Recognition of CheW by a minibinder

A surface that mixes hydrophobic strands with polar, charged loops asks two things of a partner: to cover the nonpolar side chains, and to compensate any polar groups it separates from water. Such a site on the chemotaxis protein CheW, from Bacillota, is the target here for a 79-residue minibinder. All structures and binding effects described are computed, and none is measured.

Target sequence: MKNNDNQYVIFKLEEEFYGININYVQTIEKMTEITRVPKTESYIKGVINLRGEIVPVIDLRKRFNLGIKEYDKDARIIVNKIEDVLIGFIVDSASEVKDINQEDIDYNIVDDSFSEGFIKGIGKIEDRVIILIDVYKILNMND

Starting binder sequence: SPADNYAYAEEEKGILRFFSQEAGEWLTVDMIDRTLYDEDGEVILYVVELEGVPLEIDDEESQLTFLKSLMVIYGGEIV

The predicted pose of the binder on its target:
């Protein structure tokens, strides 16, 4: 897996493009039945059984306090592995992998939105703005 | 306090316990039954036969991954 440190899986929430470093991503799945789990935060959708592994699934719209949307045919679960934790992120769509060089990332974020705490930086590629997420902050994990 | 997110794992023949910040209580994982119980012993999650595929948690790595995933859901931490 050489030379993929600058590669990002691109996904959408509402009208915005987001990126997650490909090194976290195990697979991207179509929506499947999610088993609800009680006594969780509202953004925990539940769990799925992915080939014999129990994977918690987070609704990223809810995690980012964005508008509610019924899942359509484009919705995906991005399954991540972060320090041996398997976690799925429900997104509106996910279909691209792009290189974003460090020099094209602005880490100086000035924004008072709720989701600012989950943003690592702003990348620009082919005149598109890509919001790079901080997976550790999303999961309340220390890195 | 930092201890509010603290989890203790107590291994006794596949039984683990941790404090869940989100649930506000101690939760118990039976790794043999693949079942999660609340502090009163009521079933929270019964994972046998999800989507008809048996859960094959036969090795330490798979068991640890399962336990860590539960910690993310419930705001716990393995020590």
């Amino acid at each position: 897996m050489k030379n993929n440190d600058n590669q990002y899986v691109i996904f959408k929430l509402e009208e915005e493009f987001y990126g997650i470093n490909i090194n976290y991503v195990q697979t991207i799945e179509k929506m499947t039945e999610i088993t609800r789990v009680p006594k969780t935060e509202s953004y925990i959708k539940g769990v799925i059984n992915l080939r014999g592994e129990i994977v918690p699934v987070i609704d990223l719209r809810k995690r980012f306090n964005l508008g509610i949307k019924e899942y359509d045919k484009d919705a995906r679960i991005i399954v991540n592995k972060i320090e041996d934790v398997l976690i799925g992120f429900i997104v509106d769509s996910a279909s691209e992998v792009k290189d974003i060089n460090q020099e094209d990332i602005d880490y100086n974020i000035v924004d008072d939105s709720f989701s600012e705490g989950f943003i690592k930086g702003i990348g620009k590629i082919e005149d598109r703005v890509i919001i790079l997420i901080d997976v550790y902050k999303i999961l309340n994990m220390n890195d | 306090s930092p201890a509010d997110n603290y989890a203790y794992a107590e291994e006794e023949k596949g039984i683990l316990r941790f404090f869940s910040q989100e649930a506000g209580e101690w939760l118990t994982v039976d790794m043999i039954d693949r079942t999660l119980y609340d502090e009163d012993g009521e079933v929270i999650l019964y994972v046998v036969e999800l989507e008809g595929v048996p859960l094959e948690i036969d090795d330490e790595e798979s068991q640890l991954t399962f336990l860590k995933s539960l910690m993310v859901i419930y705001g716990g931490e393995i020590v």

Each mutant is made from the best design so far, called the baseline, and compared with it. The first baseline is the starting binder, which cannot be placed on CheW with confidence.

If we introduce L50I and I73Y, we see looser predicted binding. One edit moves a side-chain branch in the binder's third strand, and the other puts a phenol on its helix. Neither design has a reliable pose, so contacts cannot explain the difference.

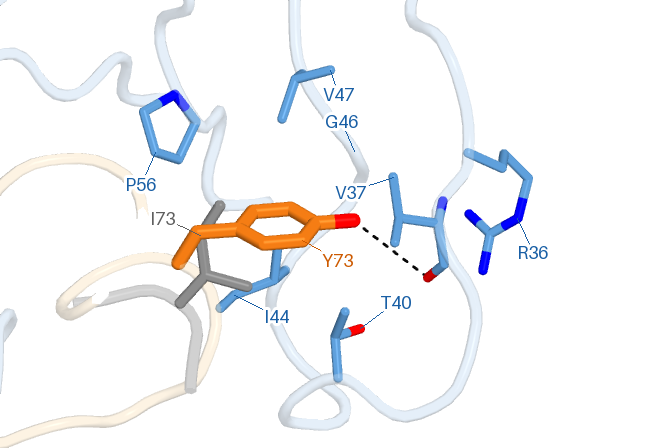
I73Y near target Val37, Ile44 and Pro56, with the old side chain gray, the new one orange and target residues blue. In every panel, a dashed line is a polar contact in that particular model; a bond that most other predictions lack is treated as absent in the text.

Combining E51A, F66Y and K68L yields a binder expected to grip the target less firmly than the baseline. A loop loses an acid, while the helix gains a hydroxyl and loses a positive charge. The binding geometry remains undefined, and no edit can be singled out.

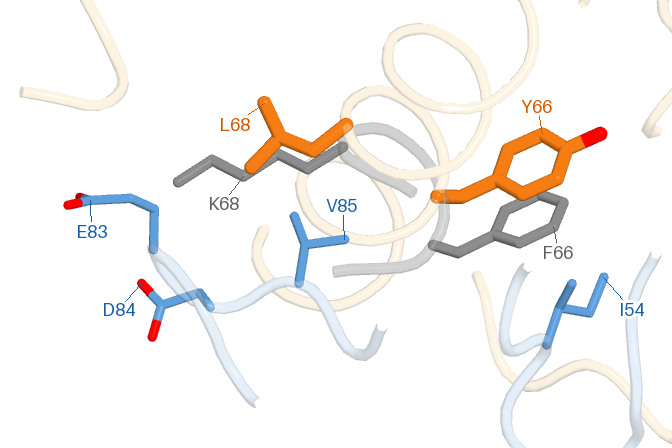
K68L and F66Y with target Ile54, Glu83, Asp84 and Val85.

For G14K, V47S and K68N together, predicted binding is far higher. A definite pose emerges, with Asn68 on the helix against target Asp84 and Ser47 in the third strand against target Ile54. Binder Lys14, in the first strand, makes no persistent contact. The contributions cannot be separated, and all three edits enter the baseline.

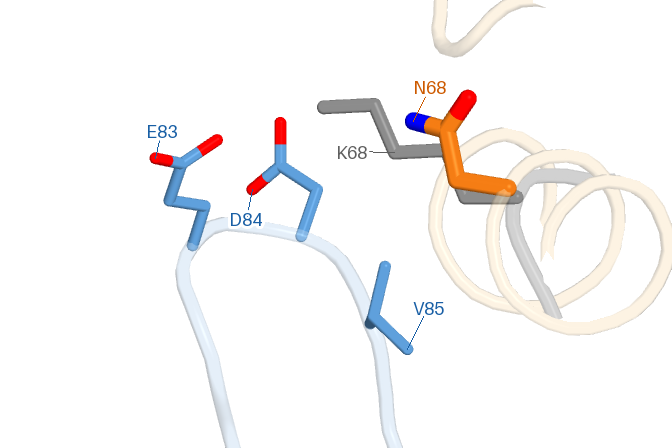
K68N with target Glu83, Asp84 and Val85.

The verdict on G75Q is essentially unchanged predicted binding. Gly75, in the loop after the binder's helix, has no lasting contact, and the glutamine only grazes target Asn140, apparently too lightly to matter. The baseline keeps glycine.

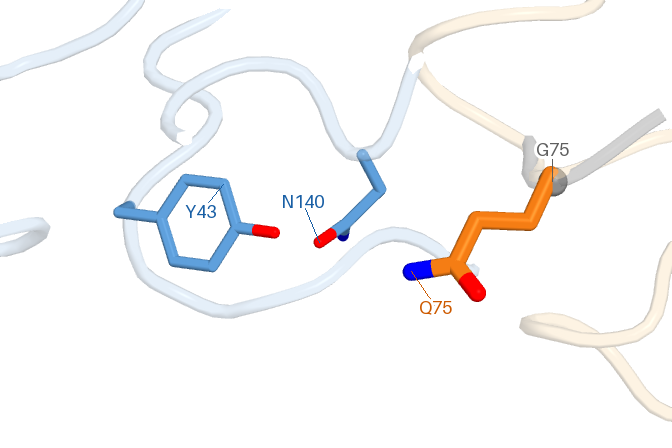
G75Q with target Tyr43 and Asn140.

The A23E mutant is predicted to bind far worse. This binder loop position rests on target Lys39 as either alanine or glutamate, but the new acid gains no salt bridge. Binder Tyr74 also replaces Leu45 against target Val37. These modest changes do not readily explain so large a loss.

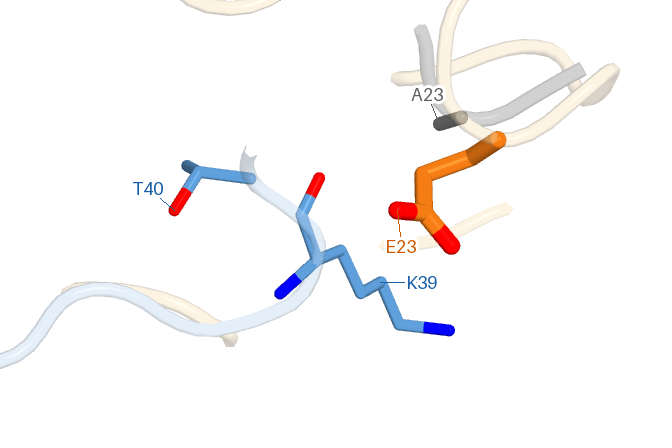
A23E with target Lys39 and Thr40.

If we introduce S20D, we see much tighter predicted binding, and the mutant becomes the baseline. Ser20, in the first strand, has no regular partner, whereas Asp20 lies near target Glu41, a pairing that should repel. The pose shifts, however. Binder Ala23 and Glu25 release target Lys39, breaking a salt bridge, and binder Ile44 leaves target Pro38. In exchange, the second strand engages: Thr28 makes a backbone hydrogen bond to target Lys39, and Val29 lies against target Pro38 and Lys39. The gain probably comes from this rearrangement.

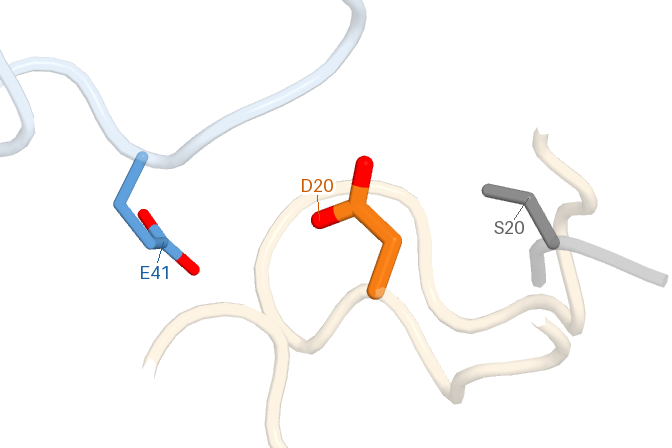
S20D near target Glu41, with the old binder laid onto the new pose.

Pairing S1N with G75Q yields a binder computed to hold the target far less firmly. Neither the binder's terminal Ser1 nor its Gly75 steadily touches CheW beforehand, yet the mutant has no dependable pose.

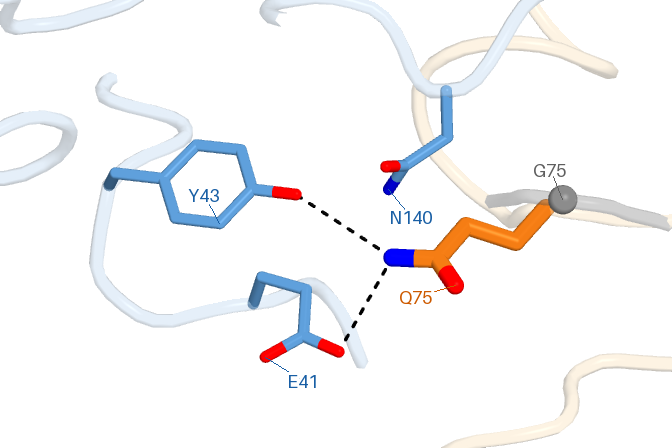
G75Q, made alongside S1N, with target Glu41, Tyr43 and Asn140.

For G75Q alone on this baseline, predicted binding is far lower. The pose again becomes uncertain, so S1N is not needed for that loss. An edit that is neutral before S20D is costly after it, for reasons the contacts do not reveal.

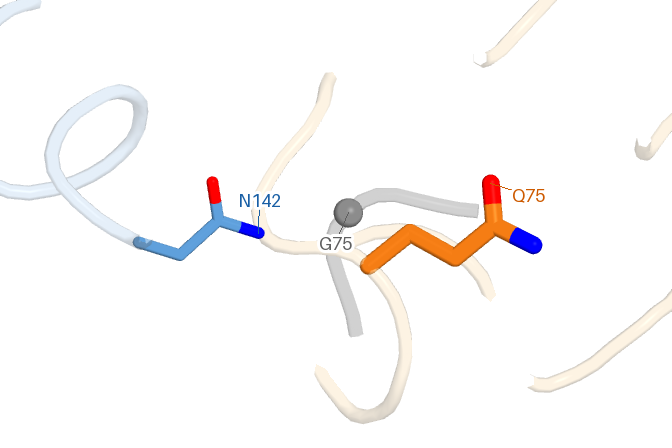
G75Q with target Asn142.

The verdict on S47V with G75Q is improved predicted binding, and both edits are kept. Gln75 now rests against target Asn140 and hydrogen bonds to it, as suits two amide-bearing residues. Binder position 47 has no stable contact before or after, yet valine is the only difference from the preceding mutant. Its preference for strands may steady the binder's fold and let the glutamine engage.

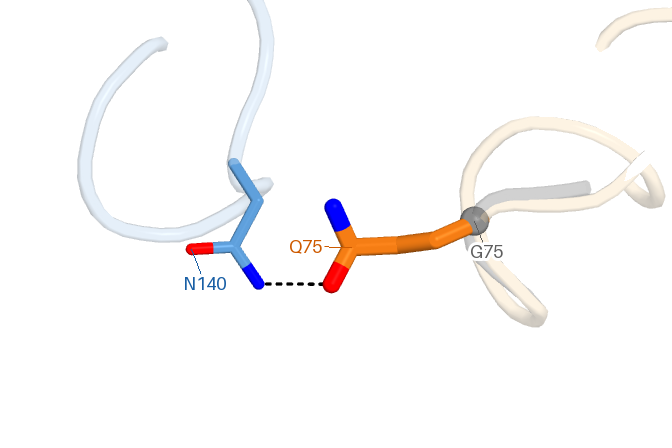
G75Q, made alongside S47V, with target Asn140.

The mutant carrying F18D and E51W is expected to bind far worse. In the baseline, target Lys39 meets the ring of Phe18 from the first strand and forms a salt bridge with Glu51 from a binder loop. Asp18 loses contact, while Trp51 touches target Pro38 and Lys39 but offers no countercharge. Binder Thr28 loses its hydrogen bond too, suggesting that the whole arrangement around the lysine suffers.

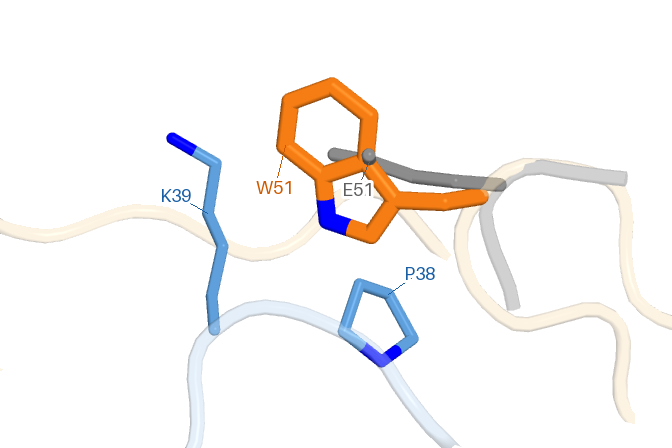
E51W with target Pro38 and Lys39.

If we introduce L50F and Y74R, we see much looser modelled binding. Phe50 retains the leucine's contacts with target Val37 and Pro38 and adds Thr40. At the helix end, Tyr74 hydrogen bonds to the target backbone at Pro38, whereas Arg74 does so at Lys39. Binder Glu22 gains hydrogen bonds to target Ser42, but binder Phe18, Val29 and Thr65 lose packing. The new contacts seemingly do not repay the disturbed fit.

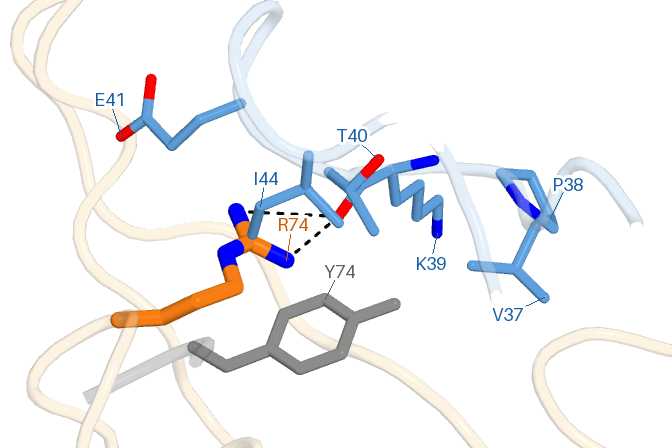
Y74R with target Pro38, Lys39, Thr40 and Ile44.

S69F yields a binder predicted to grip far less firmly than the baseline. Ser69, on the helix, sits against target Pro56 and hydrogen bonds to the backbone of target Leu86. With phenylalanine, no credible pose remains. The ring cannot make that bond and is probably too large for the space.

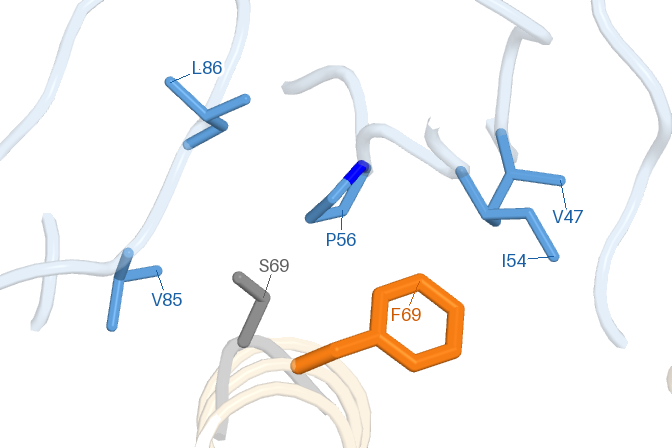
S69F with target Pro56, Val85 and Leu86.

For E51D, V53Y and I73N together, computed binding is far lower. The edits shorten the acid that pairs with target Lys39, enlarge a fourth-strand residue that skims target Thr35 and Arg36, and put an amide where Ile73 covers target Ile44 and Pro56. Any of these could contribute to the loss of a defined pose.

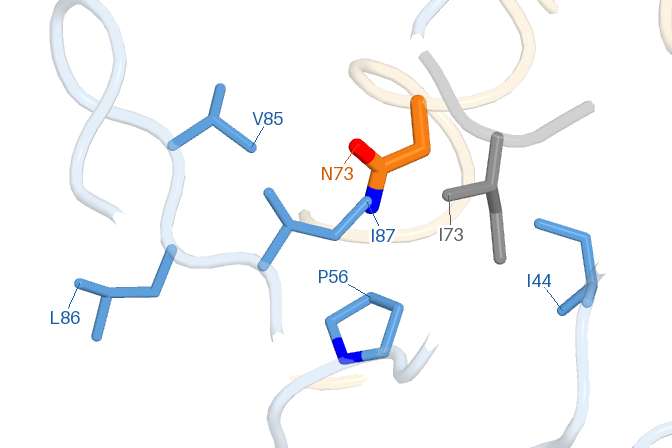
I73N with target Ile44, Pro56 and Ile87.

The verdict on D40N, L64E and N68K is greatly reduced predicted binding. The mutant cannot be reliably placed. Binder Asp40, in a loop, and Leu64, on the helix, have no consistent contacts, while Asn68 hydrogen bonds to target Asp84. Lysine is therefore a suspect despite its complementary charge, although the other edits could act through the fold.

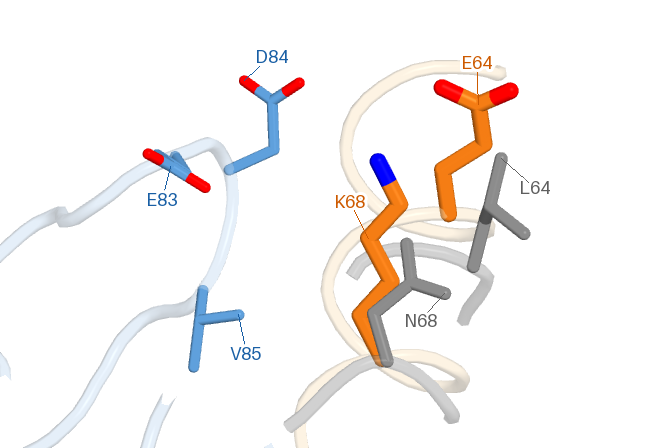
N68K and L64E with target Glu83, Asp84 and Val85.

The N68S mutant is predicted to bind about as well as the baseline. Serine preserves both the hydrogen bond and the packing with target Asp84, suggesting that a small, neutral donor suffices. Asparagine stays in the baseline.

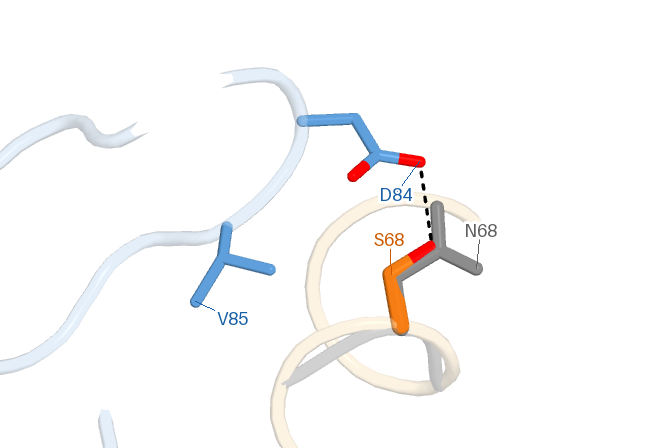
N68S with target Asp84 and Val85.

If we introduce Q21H, predicted binding holds steady. Neither amide nor imidazole finds a lasting partner from this binder loop, which fits the lack of effect. The edit is not retained.

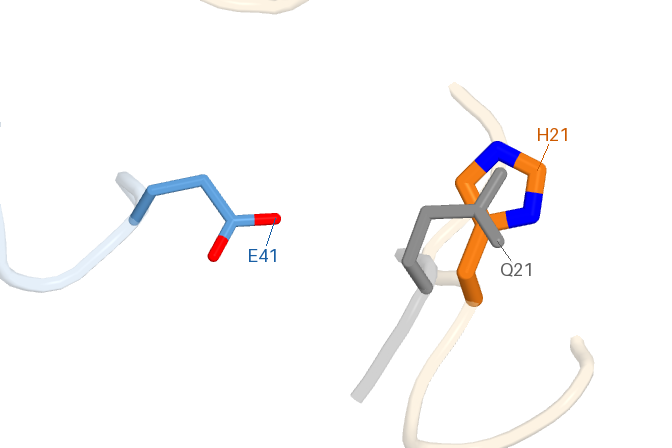
Q21H with target Glu41.

D58Y yields a binder expected to grip about as firmly as the baseline. This binder loop residue lies against target Gly52 and shares a backbone-to-backbone hydrogen bond with it, which survives the change of side chain. Tyrosine adds contact with target Arg51 to no evident benefit, and Asp58 stays.

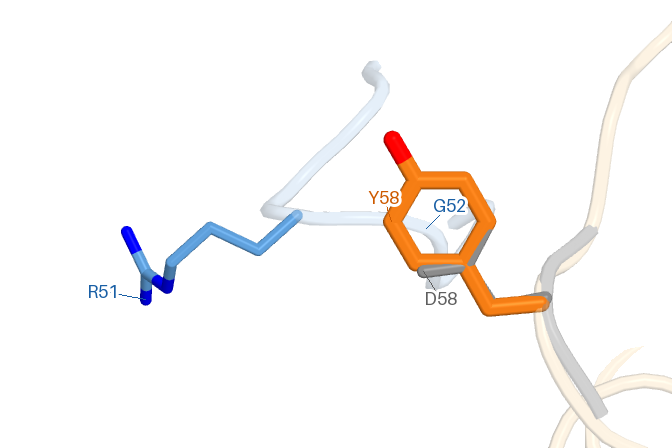
D58Y with target Arg51 and Gly52.

For S62G, F66W and Y74H, all on the helix, predicted binding is far lower. Gly62 gives up a glancing contact with target Gly52 and Glu53. Trp66 keeps the phenylalanine's contacts with target Ile54 and Pro56 but loses target Val47, as does binder Leu55 in the shifted pose. His74 touches target Thr40, Glu41 and Ile44 without the tyrosine's hydrogen bond to Pro38. Ring shape may matter, though no edit is isolated.

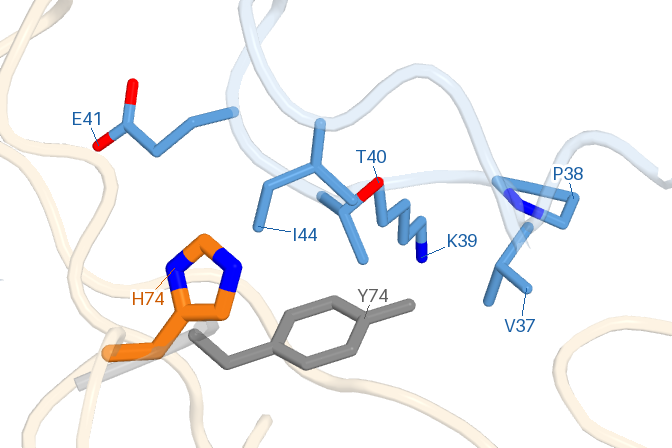
Y74H with target Pro38, Thr40, Glu41 and Ile44.

The verdict on N68R, Y74N and Q75L is sharply reduced predicted binding. The new side chains still touch target Asp84, Thr40 and Asn140, respectively, but the hydrogen bonds to target Asp84, Pro38 and Asn140 disappear. Proximity alone seems a poor substitute, although packing also changes elsewhere, with binder Leu55 leaving target Ile54.

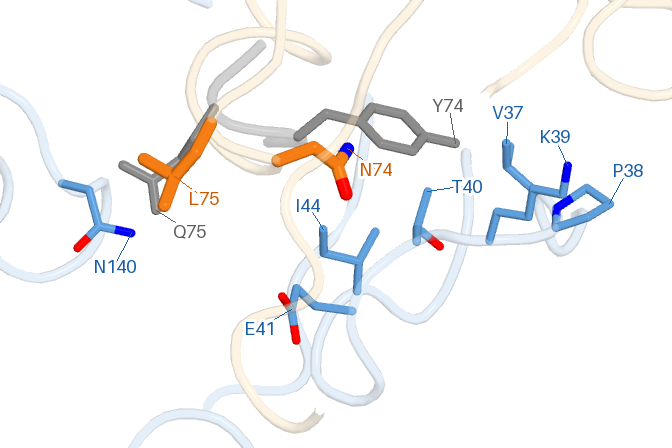
Y74N and Q75L with target Pro38, Thr40 and Asn140.

The best design overall is the baseline reached with S47V and G75Q. With binder Val47 restored, it differs from the start by G14K, S20D, K68N and G75Q. It is predicted to bind far better than the starting binder, through a confidently modelled interface.

Final binder sequence: SPADNYAYAEEEKKILRFFDQEAGEWLTVDMIDRTLYDEDGEVILYVVELEGVPLEIDDEESQLTFLNSLMVIYQGEIV

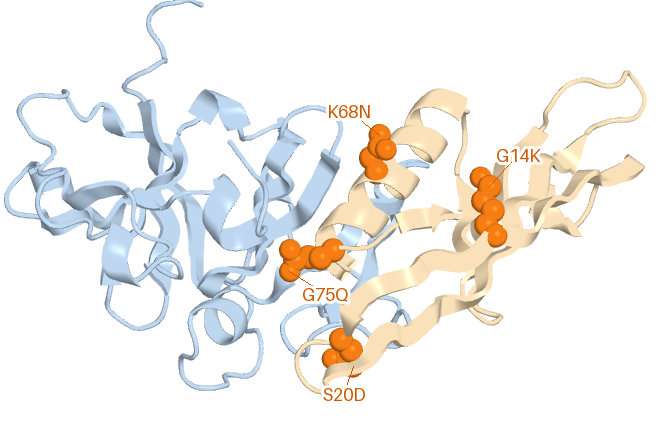
The final complex, with the target pale blue, the binder pale orange and side chains that differ from the start as orange spheres.

The predictions favor a binder that covers CheW's hydrophobic surface with nonpolar side chains. Binder Leu55, Ile57 and Phe66 share the patch formed by target Val47, Ile54 and Pro56. Along the helix, Ile73 meets target Ile44 and Pro56, and Val72 meets target Val85, Ile87 and Met141. Small hydrogen-bonding residues suit the neighboring binder positions: serine at 69 for the backbone of target Leu86, and asparagine or serine at 68 for target Asp84.

Around target Pro38 and Lys39, the favored binder supplies packing from Phe18, Val29 and Leu50, a salt bridge from Glu51, and hydrogen bonds from Thr28 and Tyr74. Its Asp20 appears to help indirectly through the pose, and its Gln75 bonds to target Asn140 only when the binder also has Val47.

The predictions argue against a bulky ring at binder position 69 and, in the earlier pose, glutamate at 23. Less certainly, because the edits come in groups, they disfavor long cations at 68, replacing Tyr74, and trading a hydrogen bond or salt bridge for mere contact.